The target was a bacterial HAD family hydrolase.

Target sequence: MENRGILFDKDGTCIRFDTLWQAGLQACFETLSMLAPHHSAEIKKILAIQEQRFLQKHLLDEVLYQELYQELAQFEELVEQGISSRWLEQFFYDYLRKNLKKLEPIGDLKQLFLELKRKNYKIGLATSDTLPATMLIMEYLGLTEMFDFIATGDRYLPKPDADMLQAFCQSCQLKSTEVIMVGDSLVDVFMGTCHGKAGIGVLTGNCQSTDFENFEVAYFRDIHEIPYQELWGNTKKKKIYYF

Starting nanobody, numbered sequentially along the chain: EVQLQASGGGLVQAGGSLRLSCAASGRTSRIFAMAWFRQAPGKEREFVTAIIWPAGATSYTDSVKGRFTISRDNAKNTVYLEMNSLKPEDTAVYYCATVSASNFNPNLDDPSFDYWGQGTQVTVSS

All structures and binding changes described here came from computational prediction, and none was measured experimentally.

## Variant 1: positions 59 and 111

The first variant combined S59→H in CDR2 with P111→A in CDR3. S59 had rested against target N214 and F215, while P111 had no consistent target contact.

The pair was predicted to bind better than the starting design and became the baseline. H59 kept both neighbors and added a hydrogen bond to the N214 backbone, although binder N103 lost its backbone hydrogen bond to target K57. A111 stayed out of contact. Histidine's longer reach is a plausible explanation, but neither substitution was tested alone.

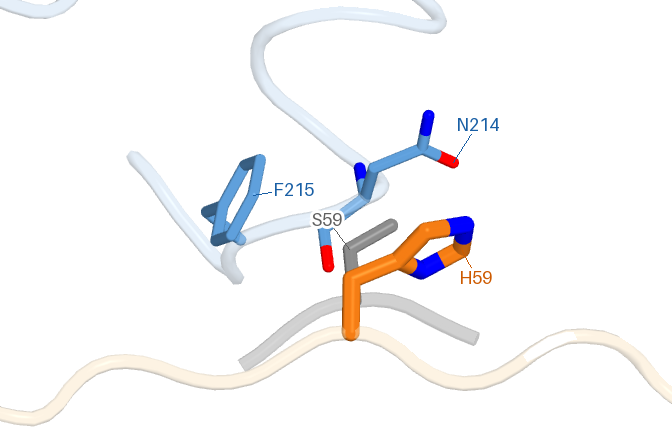
S59→H beside target N214 and F215, with the old side chain in gray, the new one in orange and target residues in blue. These views use one predicted model apiece and draw its polar contacts as dashes; the text goes by what most predictions agree on, which may be fewer bonds.

## Variant 2: positions 59 and 101

H59→S restored the original residue beside target N214 and F215. It was paired with A101→G in CDR3, where alanine had touched target V187.

Predicted binding was far worse, and the baseline stood. S59 lacked the hydrogen bond and G101 only grazed V187, though binder P106 gained contact with target N206. Losing the bond, losing a methyl group and loosening the loop with glycine may all have contributed.

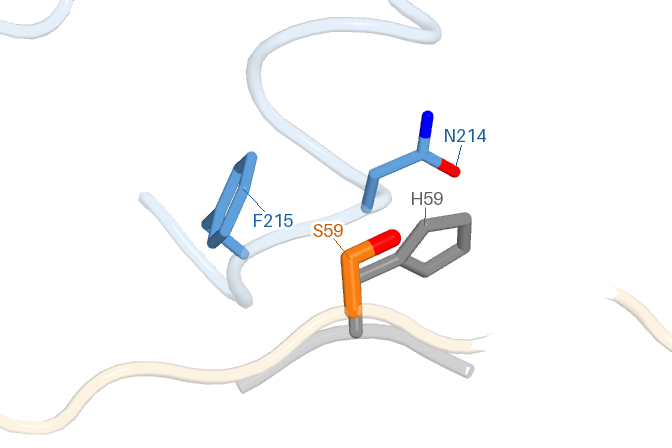
H59→S with target N214 and F215.

## Variant 3: positions 104 and 106

F104→R and P106→Y altered two CDR3 residues. F104 had lain against target L186, and P106 against target C207 and D211.

Together they were predicted to destabilize the complex severely and were dropped. No reliable binding arrangement emerged, so new contacts could not be assigned. A charge beside leucine, or a bulky ring replacing a loop-constraining proline, could each have been responsible.

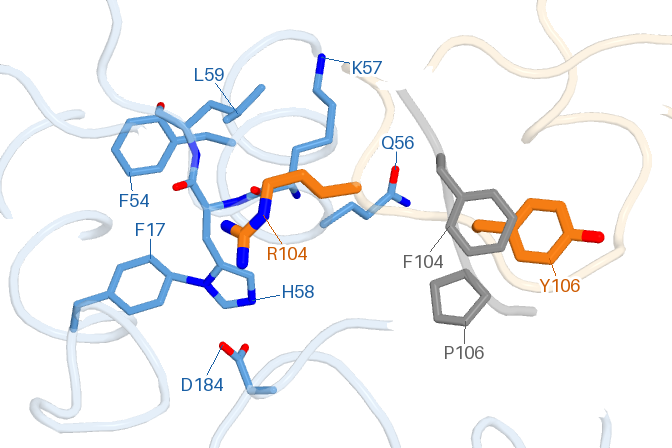
F104→R and P106→Y laid onto the baseline pose, with target residues including Q56, K57, L59 and D184.

## Variant 4: positions 32 and 106

This variant carried F32→L in CDR1 and P106→G. The F32 ring had contacted target P160, V187 and F190, while P106 adjoined target C207 and D211.

It was predicted to bind much worse and was discarded. Its placement on the target was uncertain. Both substitutions removed nonpolar surface, and glycine probably made CDR3 more flexible, but their effects could not be separated.

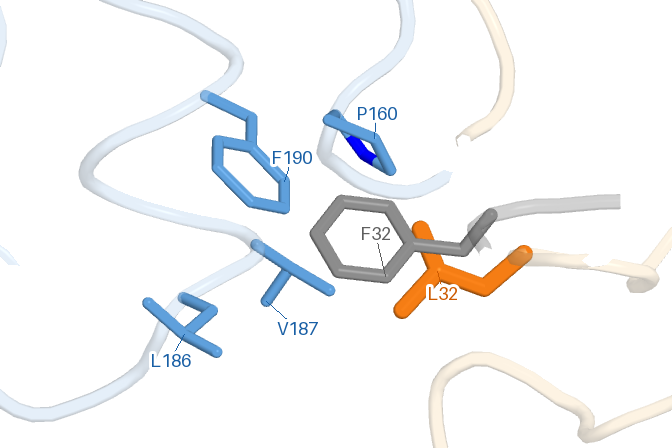
F32→L with target P160, L186, V187 and F190.

## Variant 5: position 55

A55→L enlarged a CDR2 residue that had touched target F190.

This substitution alone was predicted to destabilize the complex greatly, leaving the baseline in place. The nanobody could no longer be positioned with confidence. Leucine is chemically compatible with phenylalanine, so the likelier problem was too little room for it.

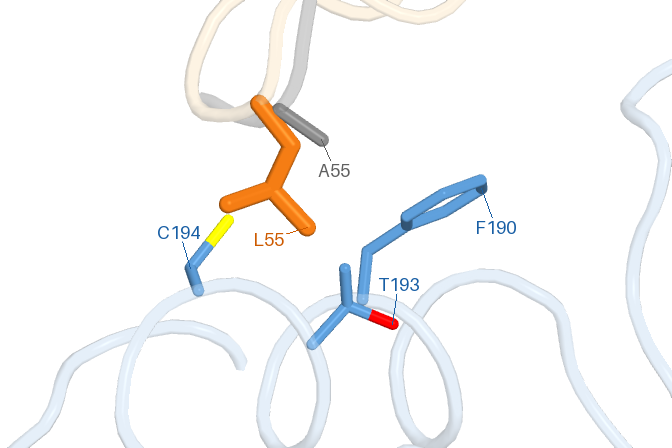
A55→L laid onto the baseline pose, with target F190, T193 and C194.

## Variant 6: position 32

F32→I replaced the aromatic ring that had met target P160, V187 and F190.

The variant was predicted to bind far worse and was rejected. No dependable model of the complex resulted. Hydrophobicity alone appeared insufficient here, perhaps because a branched side chain cannot span the patch as a flat ring does.

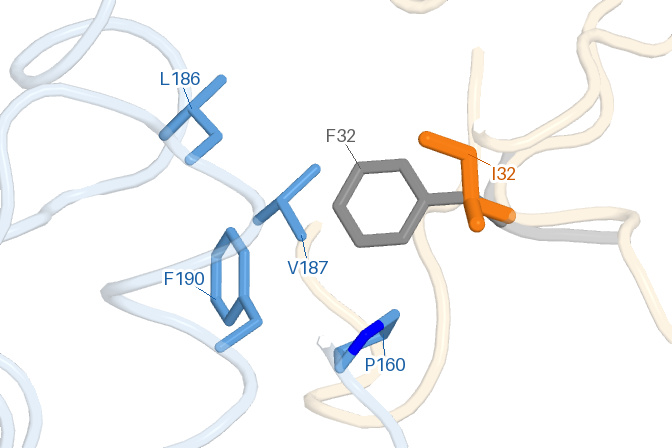
F32→I laid onto the baseline pose, with target P160, L186, V187 and F190.

## Variant 7: positions 30 and 57

R30→K in CDR1 accompanied A57→V in CDR2. R30 had no persistent target contact, whereas A57 sat against target F190 and F215.

Much worse binding was predicted, and neither substitution was kept. The binding geometry was unresolved. Because lysine preserved the charge at a noncontacting position, crowding by valine seemed the likelier cause, though this was not isolated.

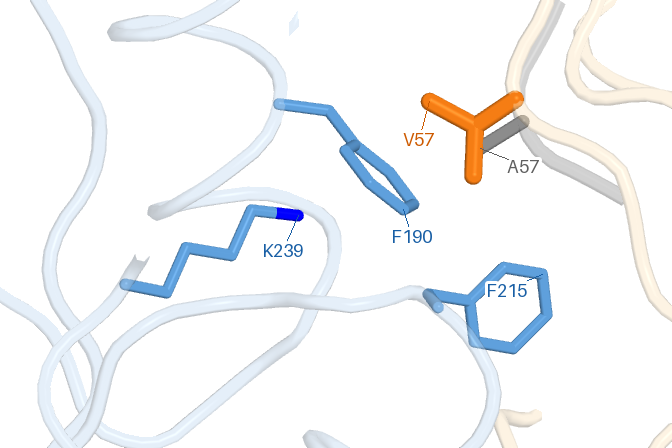
A57→V with target F190, F215 and K239.

## Variant 8: position 102

S102→F placed an aromatic residue in CDR3, where the serine backbone had hydrogen-bonded to target K57.

Predicted binding was essentially unchanged, and the baseline was retained. F102 leaned against target L59 and V63, but the hydrogen bond was absent. The position evidently had room for a large side chain, and the new packing may simply have offset the lost bond.

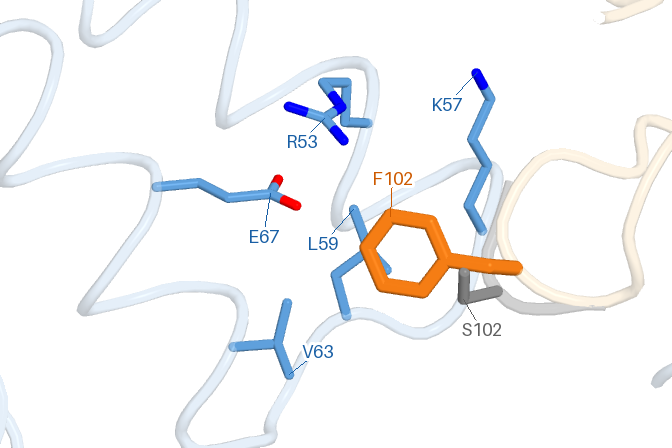
S102→F with target R53, K57, L59, V63 and E67.

## Variant 9: positions 30 and 32

R30→F was combined with F32→L. R30 had stayed largely clear of the target, while F32 covered target P160, V187 and F190.

The combination was predicted to destabilize the complex strongly and was set aside. It yielded no trustworthy pose. The result agreed with the earlier replacements of F32 and suggested that a ring at position 30 could not compensate, although R30→F may have carried its own cost.

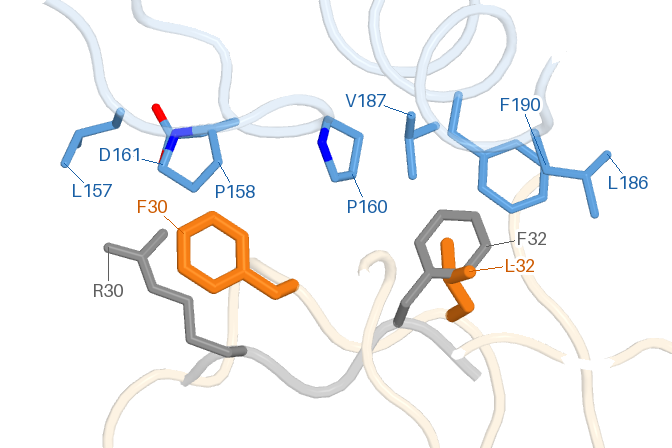
F32→L and R30→F with target residues including P158, P160, V187 and F190.

## Variant 10: position 54

P54→M changed a CDR2 residue that had touched only target C194.

Methionine was predicted to stabilize the complex, and this variant became the baseline. M54 kept C194 and also reached target P160 and H195. Its long, flexible side chain probably filled space that proline had left open, in contrast to the apparently tight site at neighboring position 55.

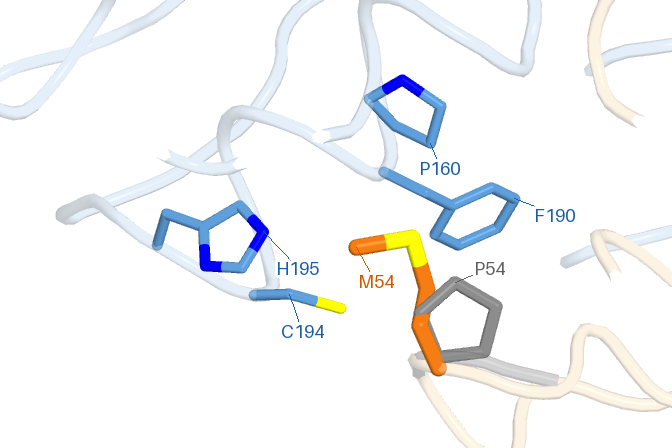
P54→M with target P160, F190, C194 and H195.

## Variant 11: positions 102 and 103

S102→R and N103→D introduced opposite charges into CDR3. In the current baseline, S102 only brushed target Q56 and K57, and N103 hydrogen-bonded to target R53.

The variant was predicted to bind better, so both substitutions were carried forward. R102 formed salt bridges with target D61 and E67 and lay against V63. D103 lost the R53 bond and made only marginal contact with target K57, while binder N105 lost its packing against target Q56. Charge pairing by arginine, which phenylalanine could not offer, probably outweighed these losses, but a contribution from D103 could not be excluded.

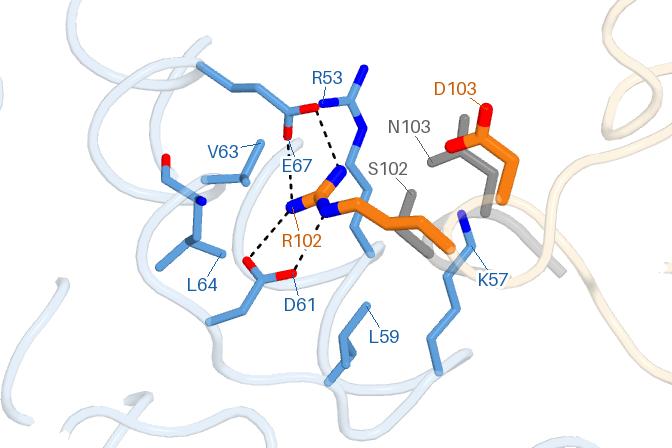
S102→R and N103→D with target residues including R53, K57, D61, V63 and E67.

## Variant 12: positions 57 and 104

A57→V returned, this time with F104→L. A57 had contacted target F190 and F215, and F104 had contacted target L186.

A large destabilization was predicted, and the baseline was unchanged. Both new residues kept the same partners, and binder F32 regained contact with target F190, so the contacts did not explain the result. Valine's presence in both this variant and variant 7 was suggestive, but losing the F104 ring may also have mattered.

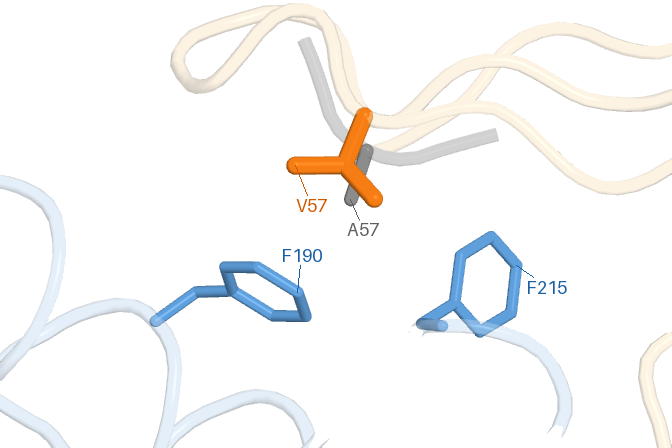
A57→V with target F190 and F215.

## Variant 13: positions 54 and 102

M54→L was paired with the reversion R102→S. M54 had contacted target P160, F190, C194 and H195, while R102 bridged target D61 and E67 and touched V63.

This pair was predicted to bind worse and was not adopted. L54 made only faint contact with C194, and S102 had a backbone hydrogen bond to target K57 in place of the salt bridges. Binder F32 again picked up target F190. Leucine's shorter reach and the missing charge were both plausible causes.

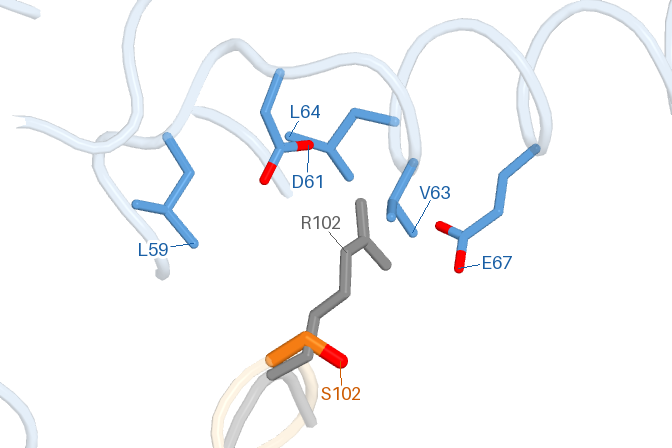
R102→S with target L59, D61, V63, L64 and E67.

## Variant 14: position 32

F32→V shortened the side chain that, in this baseline, rested on target P160 and V187.

Valine was predicted to bind far worse, and F32 was retained. As with isoleucine, no credible bound arrangement was found. The interactions gained at positions 54 and 102 apparently could not make up for the ring.

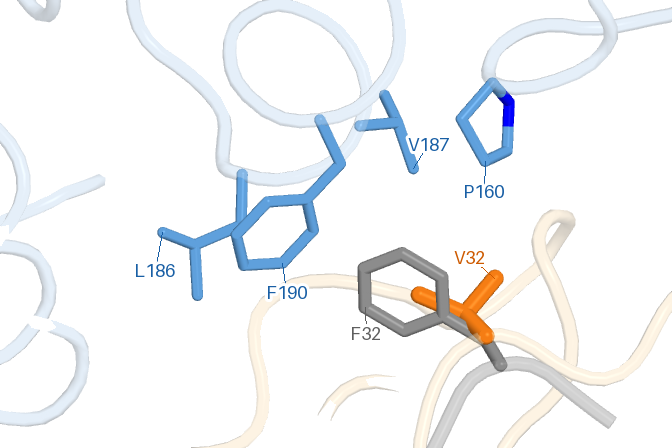
F32→V with target P160, L186, V187 and F190.

## Variant 15: position 108

L108→D put an acidic residue in CDR3, where leucine had contacted target F215.

The substitution was predicted to destabilize the complex and was not kept. D108 had no lasting target contact, although binder F32 recovered its contact with target F190. A short, charged side chain probably favored solvent over the aromatic surface.

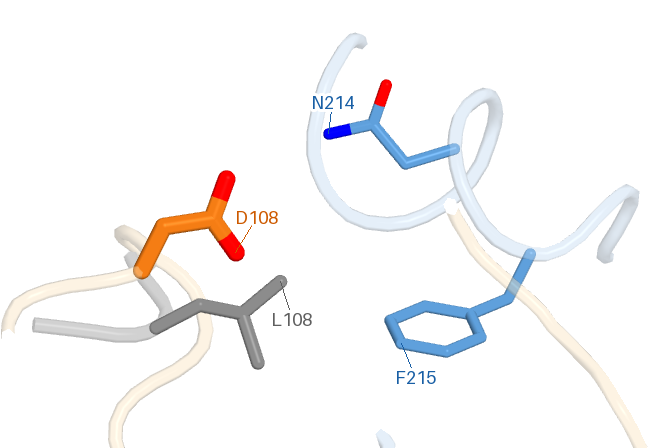
L108→D with target N214 and F215.

## Overall comparison

Variant 11 was the best design, carrying P54→M, S59→H, S102→R, N103→D and P111→A. It was predicted to bind far better than the starting nanobody, with a confidently modelled interface.

Final sequence: EVQLQASGGGLVQAGGSLRLSCAASGRTSRIFAMAWFRQAPGKEREFVTAIIWMAGATHYTDSVKGRFTISRDNAKNTVYLEMNSLKPEDTAVYYCATVSARDFNPNLDDASFDYWGQGTQVTVSS

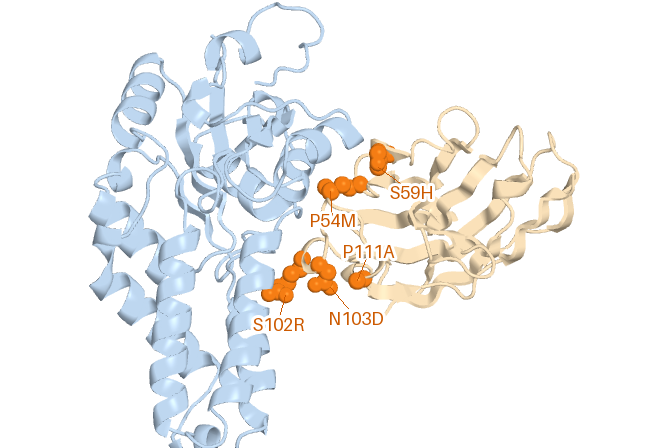
The final complex, with the target in pale blue, the binder in pale orange and side chains that differ from the start as orange spheres.

## What the predictions favored

The predictions favored close nonpolar coverage of target P160, L186, V187, F190 and F215. Binder F32 had the clearest requirement, since neither isoleucine nor valine could replace its ring. Position 54 favored a long, flexible methionine reaching target C194 and H195, position 55 a small alanine, and position 108 a hydrophobic residue against target F215. Binder I52 also touched target F190 and F215 but was never varied.

Evidence from paired substitutions was less direct. It supported arginine at 102 facing target D61 and E67, and histidine at 59 beside target N214 and F215, although the H59 hydrogen bond did not appear in the final model. It also supported keeping binder A57, A101, F104 and P106.

The predictions argued against smaller aliphatic residues at 32, added bulk at 55 and probably 57, and an acidic residue at 108.